# Side-chain choices in a minibinder for a pentatricopeptide repeat protein

The starting design is a 71-residue helical minibinder that rests its third and fourth helices against a mostly helical surface of its target, a pentatricopeptide repeat-containing protein from Mesangiospermae.

Target sequence: MFYSSLIDGLGKAGRVDEAEKLFDEMVDKGCTRDSYCYNALIDTFAKCGKMDEALMLFKRMEEEGCDQTVYTYTILISGLFKEHRNEEALKFWEMMIDKGITPTPASFRALSTGLCLSGKVARACNSGGGI

Starting binder sequence: SLSPAERALIEAKRKALISAVRSNPNKRESAEMMLDFLSEQGPPELIEKARKITKRITPEQSVEFLMAMVQ

This is the structural model for those sequences.
Amino acid sequence: MFYSSLIDGLGKAGRVDEAEKLFDEMVDKGCTRDSYCYNALIDTFAKCGKMDEALMLFKRMEEEGCDQTVYTYTILISGLFKEHRNEEALKFWEMMIDKGITPTPASFRALSTGLCLSGKVARACNSGGGI
Amino acid sequence: SLSPAERALIEAKRKALISAVRSNPNKRESAEMMLDFLSEQGPPELIEKARKITKRITPEQSVEFLMAMVQ
Repeated sequence: MFYSSLIDGLGKAGRVDEAEKLFDEMVDKGCTRDSYCYNALIDTFAKCGKMDEALMLFKRMEEEGCDQTVYTYTILISGLFKEHRNEEALKFWEMMIDKGITPTPASFRALSTGLCLSGKVARACNSGGGI
Repeated sequence: SLSPAERALIEAKRKALISAVRSNPNKRESAEMMLDFLSEQGPPELIEKARKITKRITPEQSVEFLMAMVQ
């Protein structure tokens, strides 16, 4: 719990290397990693453009038995679209639906924003969700 | 590219659509209206992806998803 909150705070402050260092060290200090600490670091990597690292952590979540939630999927989908990895983002959306995870308003916004970025319609229209 | 008159017409259609959707309790009908509007403006591949997404969610969720694309 203490480590997870620190990792989240450092990540939100943009202190990526410090967040990663704490995540790596916490097992050495006798702490187990939970879904919260994984999500915090995944979000941190996704927002700073380190999507391959974020995806590696997603895979590790499953291997360690940590729950991958709608929040986990949402940050990955958003990050993949921002890096123009559109087909990967859509595959994660399909995976979330296939697993029976209920989308939220945030997940729909990530999807619609991402599709609009991928479709180039924003260059043709001055609308909030251009096609 | 679109002329200023064409852009104004599209914007008027968008505003009328949003108003109609917000006053219409039939969410399935609203989703189809929004898909029709998007189909007039956007690439068919993007619209096909949007339709595929709406088939796996409820009409209420479809309106939420499509409204973000229309606006």

All structures here are predictions, and every effect on binding comes from scoring the modelled interface rather than from measurement.

On binder helix 3, L46 touches target L115, and I53 lies against target W93 and L111. Binder K49 and R56 form salt bridges with target E87 and D98, respectively. On helix 4, F65 sits among target F108, L111, S112 and L115, with E64 against target P105 and M69 against target S112 and C116. Binder I57 and Q61 also meet target F108, while P43, in a binder loop, reaches target V121. This design is the current lead until a candidate outranks it.

## Candidate 1

Binder Q71, the last residue, has no stable contact with the target. What does Q to T at position 71 do?

Result: Predicted binding is essentially unchanged, and the starting design stays. The binder shifts, but T71 finds no lasting partner either, which probably explains the indifference.

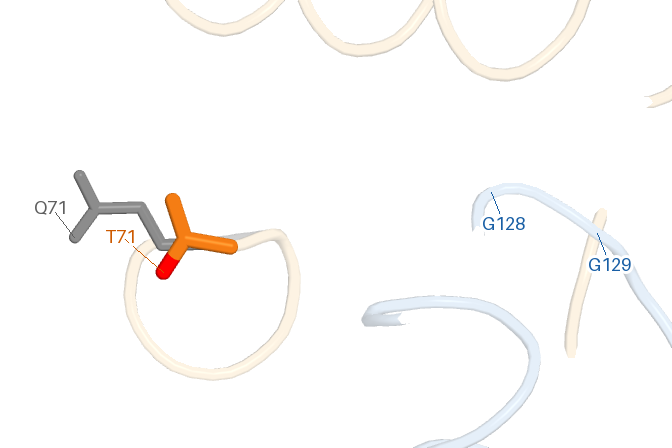
Q to T at position 71 near target G128 and G129, with the old side chain gray, the new one orange and target residues blue. Only one of the repeated predictions is pictured each time, with dashes for its possible hydrogen bonds; the discussion ignores those that don't recur across predictions.

## Candidate 2

Binder L46, on helix 3, rests against target L115. How does L to I at position 46 fare?

Result: Predicted binding is much stronger, and this becomes the current lead. I46 keeps target L115 and adds G119, while the binder resettles and its E64 meets target F108. Isoleucine branches closer to the backbone than leucine, which may suit the surface beside a glycine.

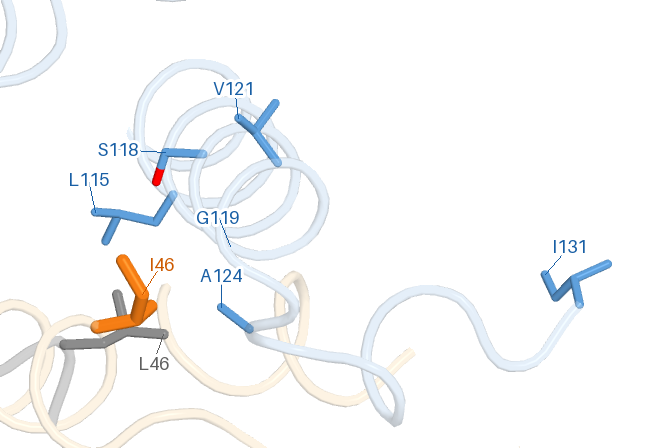
L to I at position 46, with target residues including L115, S118 and G119.

## Candidate 3

On helix 4, binder Q61 lies against target F108. What follows from Q to L at position 61?

Result: The predicted effect is strongly negative, so Q61 stays. The binder can no longer be placed reliably. Although leucine often suits an aromatic neighbor, glutamine's shape or polar tip may matter here.

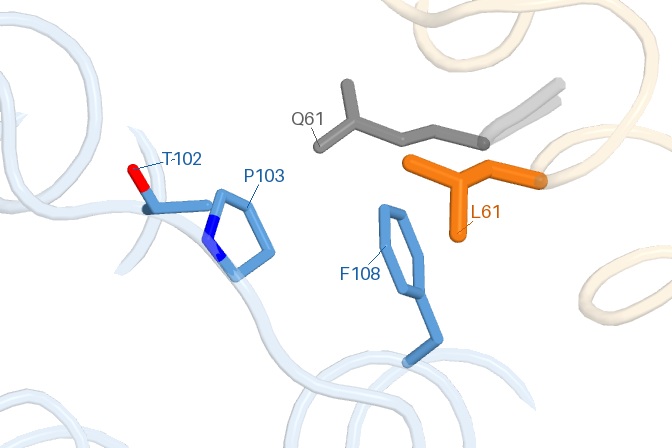
Q to L at position 61, beside target T102, P103 and F108.

## Candidate 4

Binder F65 sits among target F108, L111, S112 and L115. What is the effect of F to L at position 65?

Result: This edit is expected to reduce affinity sharply and is dropped. No dependable bound arrangement emerges. Leucine is hydrophobic but probably too small to replace the ring in this central patch.

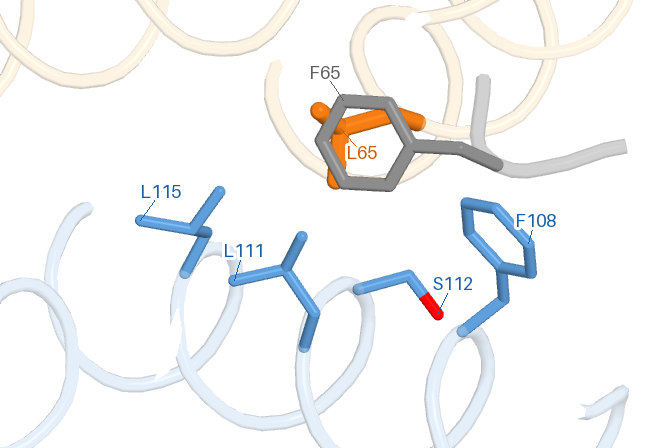
F to L at position 65, among target F108, L111, S112 and L115.

## Candidate 5

Binder F37, on helix 2, has no lasting target contact, whereas Q61 touches target F108. What happens with F to I at position 37 plus Q to M at position 61?

Result: Predicted binding is much weaker, and neither edit is kept. The binder's placement is uncertain. Losing glutamine is a plausible cause given candidate 3, but the edit at 37 could also disturb the binder's fold.

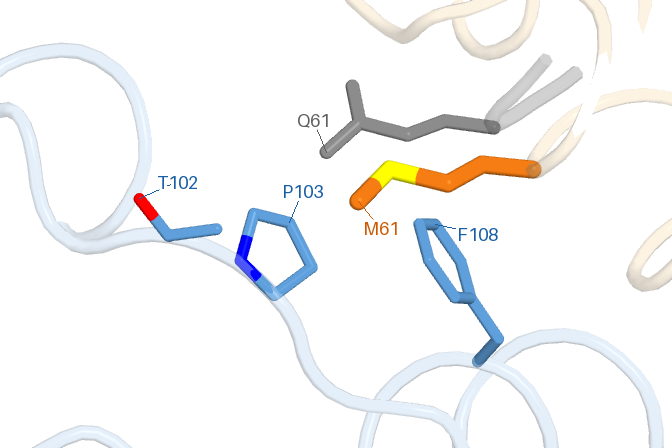
Q to M at position 61, with target T102, P103 and F108.

## Candidate 6

In the current lead, Q61 meets target F108, and M69 lies along target S112, L115 and C116. How does Q to M at position 61 fare alongside M to G at position 69?

Result: The pair is far inferior by the score and is set aside. There is no trustworthy complex to inspect. Glycine removes a packing side chain and can loosen a helix, but either edit could be responsible.

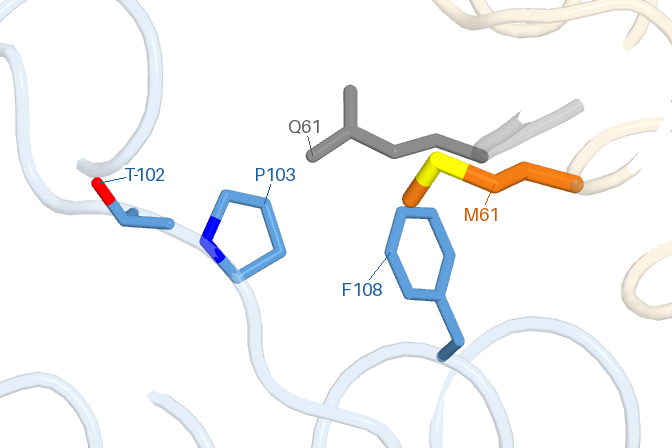
Q to M at position 61, near target T102, P103 and F108.

## Candidate 7

Binder F65 contacts target F108, L111, S112 and L115, while A68 only grazes target S112. What comes of F to L at position 65 with A to G at position 68?

Result: Predicted binding is reduced, so the current lead stands. L65 loses target L115 but holds the other partners, and G68 brushes target S112 and C116. Binder I46 also loses target G119, and binder K49 loses target L115. The setback is milder than with L65 alone, perhaps because glycine lets the helix settle around the smaller residue.

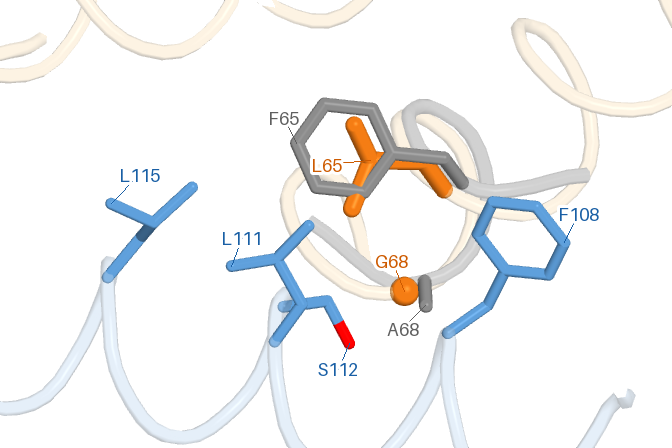
F to L at position 65 and A to G at position 68, with target F108, L111, S112 and L115.

## Candidate 8

Near the end of helix 4, binder M69 covers target S112, L115 and C116. What does M to S at position 69 bring?

Result: Predicted binding is greatly reduced, and M69 is retained. In a shifted complex, S69 hydrogen bonds to target S112 and the backbone of L117, rests against L117, and makes a backbone-to-backbone hydrogen bond with target G119. However, binder F65 loses target L115, and binder I46 loses target G119. The polar gains apparently cannot repay the lost packing.

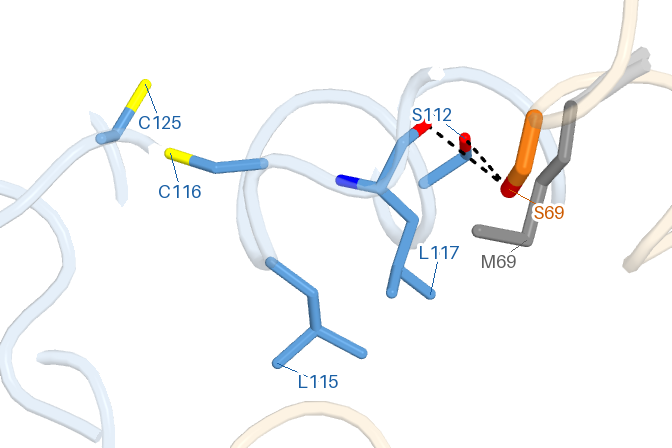
M to S at position 69, with target residues including S112, L115, C116 and L117.

## Candidate 9

Binder I46 leans on target L115 and G119. How does I to H at position 46 compare?

Result: It is far inferior by the score, and I46 stays. The prediction gives no reliable placement. A polar ring is probably a poor substitute for a compact aliphatic group beside target L115.

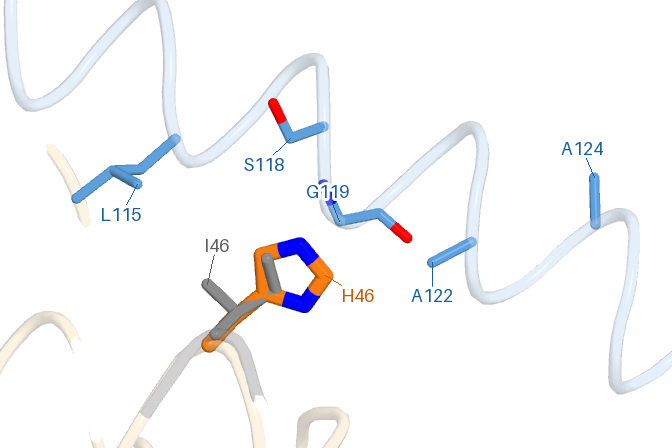
I to H at position 46, with target residues including L115, S118 and G119.

## Candidate 10

The binder's terminal Q71 has no regular partner on the target. What happens with Q to Y at position 71?

Result: The predicted effect is negative, and the edit is discarded. Y71 also makes no persistent contact, so the contacts leave this decline unexplained.

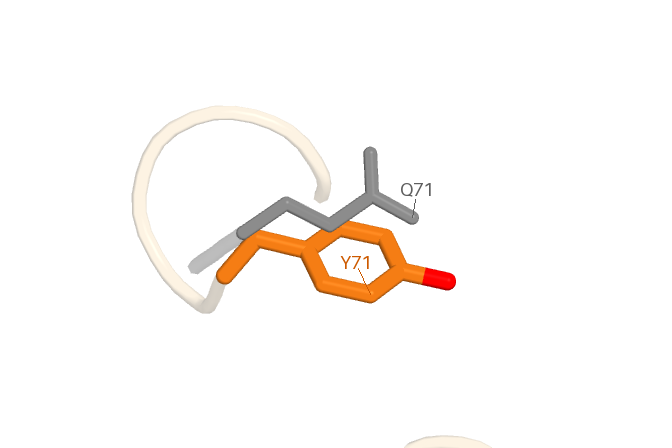
Q to Y at position 71, with no target residue near enough to draw.

## Candidate 11

Binder A68, on helix 4, makes only glancing contact with target S112. What is the effect of A to F at position 68?

Result: The edit is expected to enhance affinity greatly and joins I46 in the current lead. The binder repositions, with F68 against target F108 and R109. The ring likely covers surface that alanine cannot reach, and both an aromatic ring and arginine's long side chain make good partners for it.

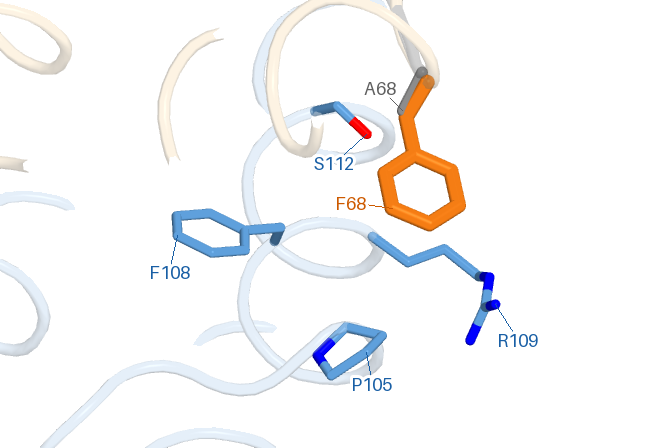
A to F at position 68, with target P105, F108, R109 and S112.

## Candidate 12

Binder Q61 still rests on target F108. What follows from Q to R at position 61?

Result: Predicted binding is far weaker, so the edit is rejected. The bound position becomes uncertain. Since both nonpolar leucine and charged arginine fare badly, the site may prefer a neutral polar group of glutamine's size, though the contact with F108 does not itself explain this.

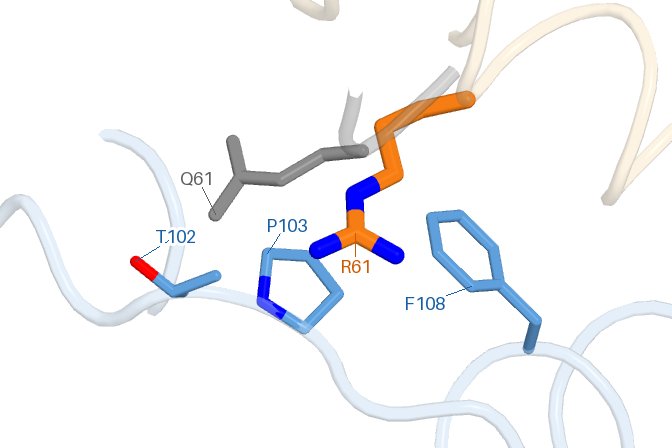
Q to R at position 61, beside target T102, P103 and F108.

## Candidate 13

In the current lead, I46 touches target L115, S118 and G119. How does I to Y at position 46 fare?

Result: Predicted binding is weaker, and isoleucine remains. The binder moves, leaving Y46 in contact with only target L115. Like histidine, the ring seems to fit this spot less well than a compact, branched side chain.

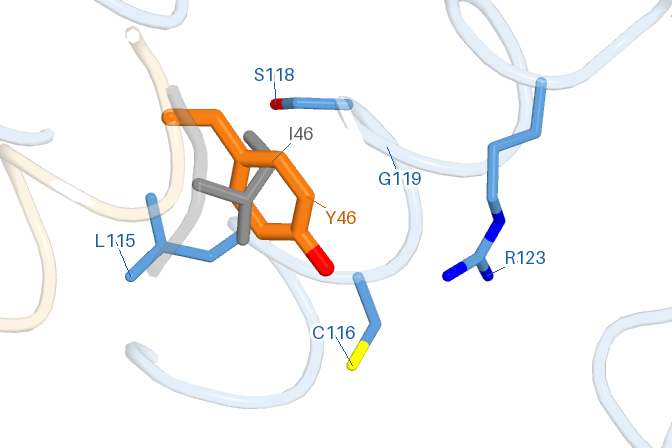
I to Y at position 46, with target L115, C116, S118, G119 and R123.

## Candidate 14

On helix 3, binder I53 nestles against target W93 and L111. What does I to N at position 53 do?

Result: A large loss of affinity is predicted, and I53 is kept. No convincing complex forms in the model. Asparagine would put an amide against hydrophobic side chains, probably giving up water without gaining hydrogen bonds in return.

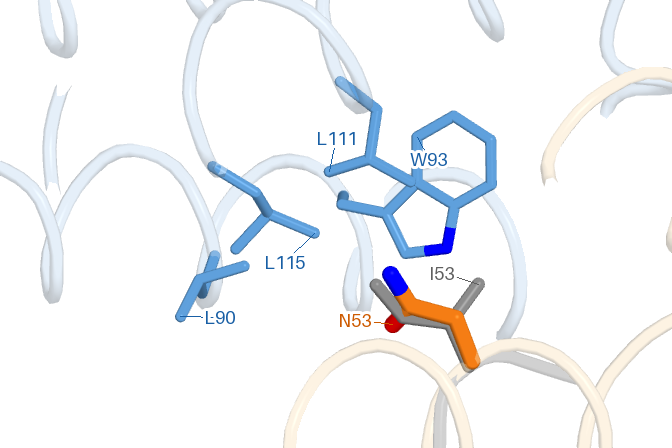
I to N at position 53, overlaid on the earlier design's pose, with target L90, W93, L111 and L115.

## Candidate 15

The ring of binder F65 lies against target F108, L111, S112 and L115. What comes of F to Y at position 65?

Result: The predicted effect is severely negative, leaving the current lead in place. The binder has no well-defined seat. Tyrosine adds only a hydroxyl, which may lack room or a polar partner. Together with the leucine result, this suggests a site closely matched to phenylalanine.

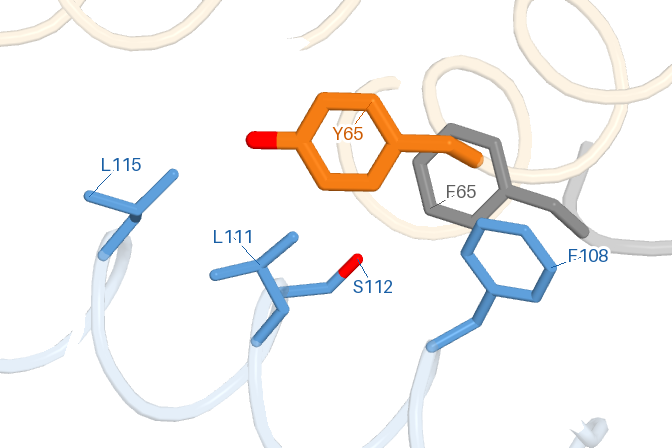
F to Y at position 65, among target F108, L111, S112 and L115.

## Candidate 16

Binder F68 rests against target F108 and R109. How does F to N at position 68 compare?

Result: Predicted binding is sharply reduced, so F68 stays. N68 touches target S112 instead, and binder M69 regains contact with target C116. Asparagine, like alanine, is probably too small to supply the ring's packing.

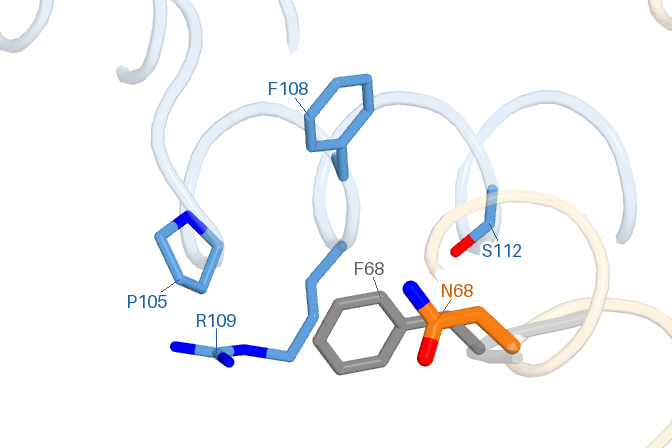
F to N at position 68, with target P105, F108, R109 and S112.

## Candidate 17

Binder G42, in a loop, has no stable target contact, and E64 touches target F108. What happens with G to Q at position 42 plus E to V at position 64?

Result: Predicted binding is improved, and both edits enter the current lead. Q42 skims target C116, and V64 keeps target F108. Binder P43 gains target G119, binder M69 gains target C116, and binder F65 adds a backbone hydrogen bond to target S112. Valine may suit the aromatic neighbor better than charged glutamate does, and glutamine may restrain the loop, but their contributions cannot be separated.

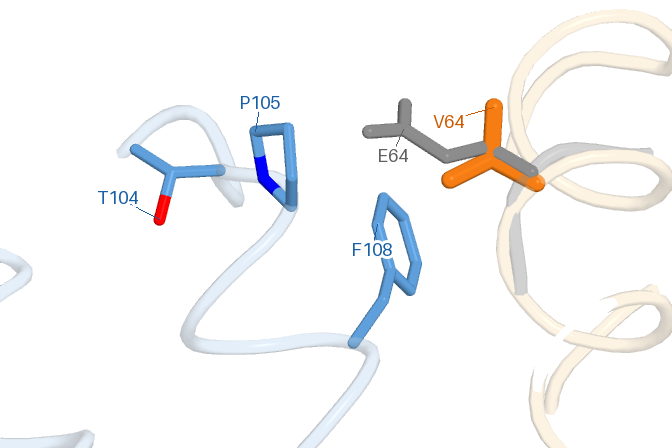
E to V at position 64, near target T104, P105 and F108.

## Candidate 18

Binder Q61 touches target F108, and M69 spans target S112, L115 and C116. What is the effect of Q to V at position 61 with M to W at position 69?

Result: The pair is expected to reduce affinity heavily and is not adopted. The modelled placement is unreliable. Valine removes glutamine's amide and tryptophan may crowd methionine's space, so either or both could be at fault.

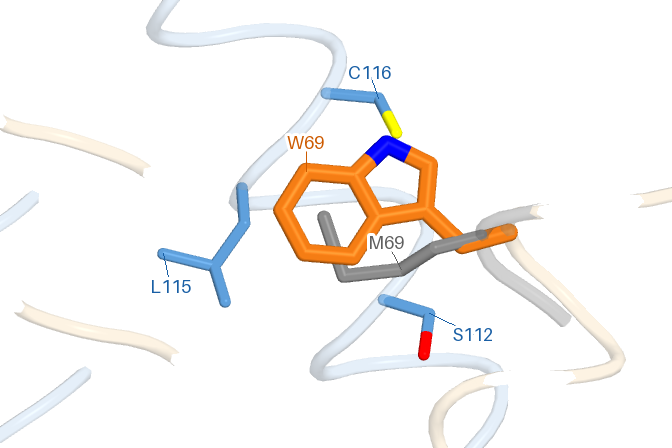
M to W at position 69, overlaid on the earlier design's pose, with target S112, L115 and C116.

## The best design and what the target favors

Candidate 17 ranks highest, with a confidently modelled interface and predicted binding far stronger than the starting design's. It carries G to Q at position 42, L to I at position 46, E to V at position 64 and A to F at position 68.

Final binder sequence: SLSPAERALIEAKRKALISAVRSNPNKRESAEMMLDFLSEQQPPEIIEKARKITKRITPEQSVVFLMFMVQ

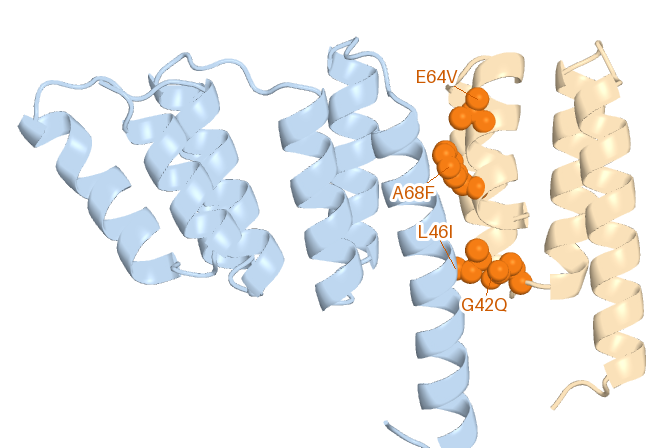
The whole final complex, with the target pale blue, the binder pale orange and side chains that differ from the start as orange spheres.

The predictions favor a closely fitted hydrophobic face over target W93, F108, L111 and L115. On binder helix 3, that means isoleucine at 46 beside target L115, S118 and G119, and a nonpolar residue such as isoleucine at 53 against target W93 and L111. On helix 4, they favor phenylalanine at 65 in the center, another at 68 over target P105, F108 and R109, and flexible methionine at 69 along target S112, L115 and C116. Glutamine is preferred at binder position 61, while Q42 and V64 are supported only as a pair.

At the edge, binder K49 forms a salt bridge with target E87, and binder R56 with target E94 and D98. Positive charges look appropriate there, although no candidate tests them.

The predictions argue against histidine or tyrosine at binder position 46, leucine or arginine at 61, leucine or tyrosine at 65, tyrosine at 71, and small polar residues at 53, 68 or 69. Across the central patch, they favor preserving snug nonpolar packing, even over a replacement that adds hydrogen bonds.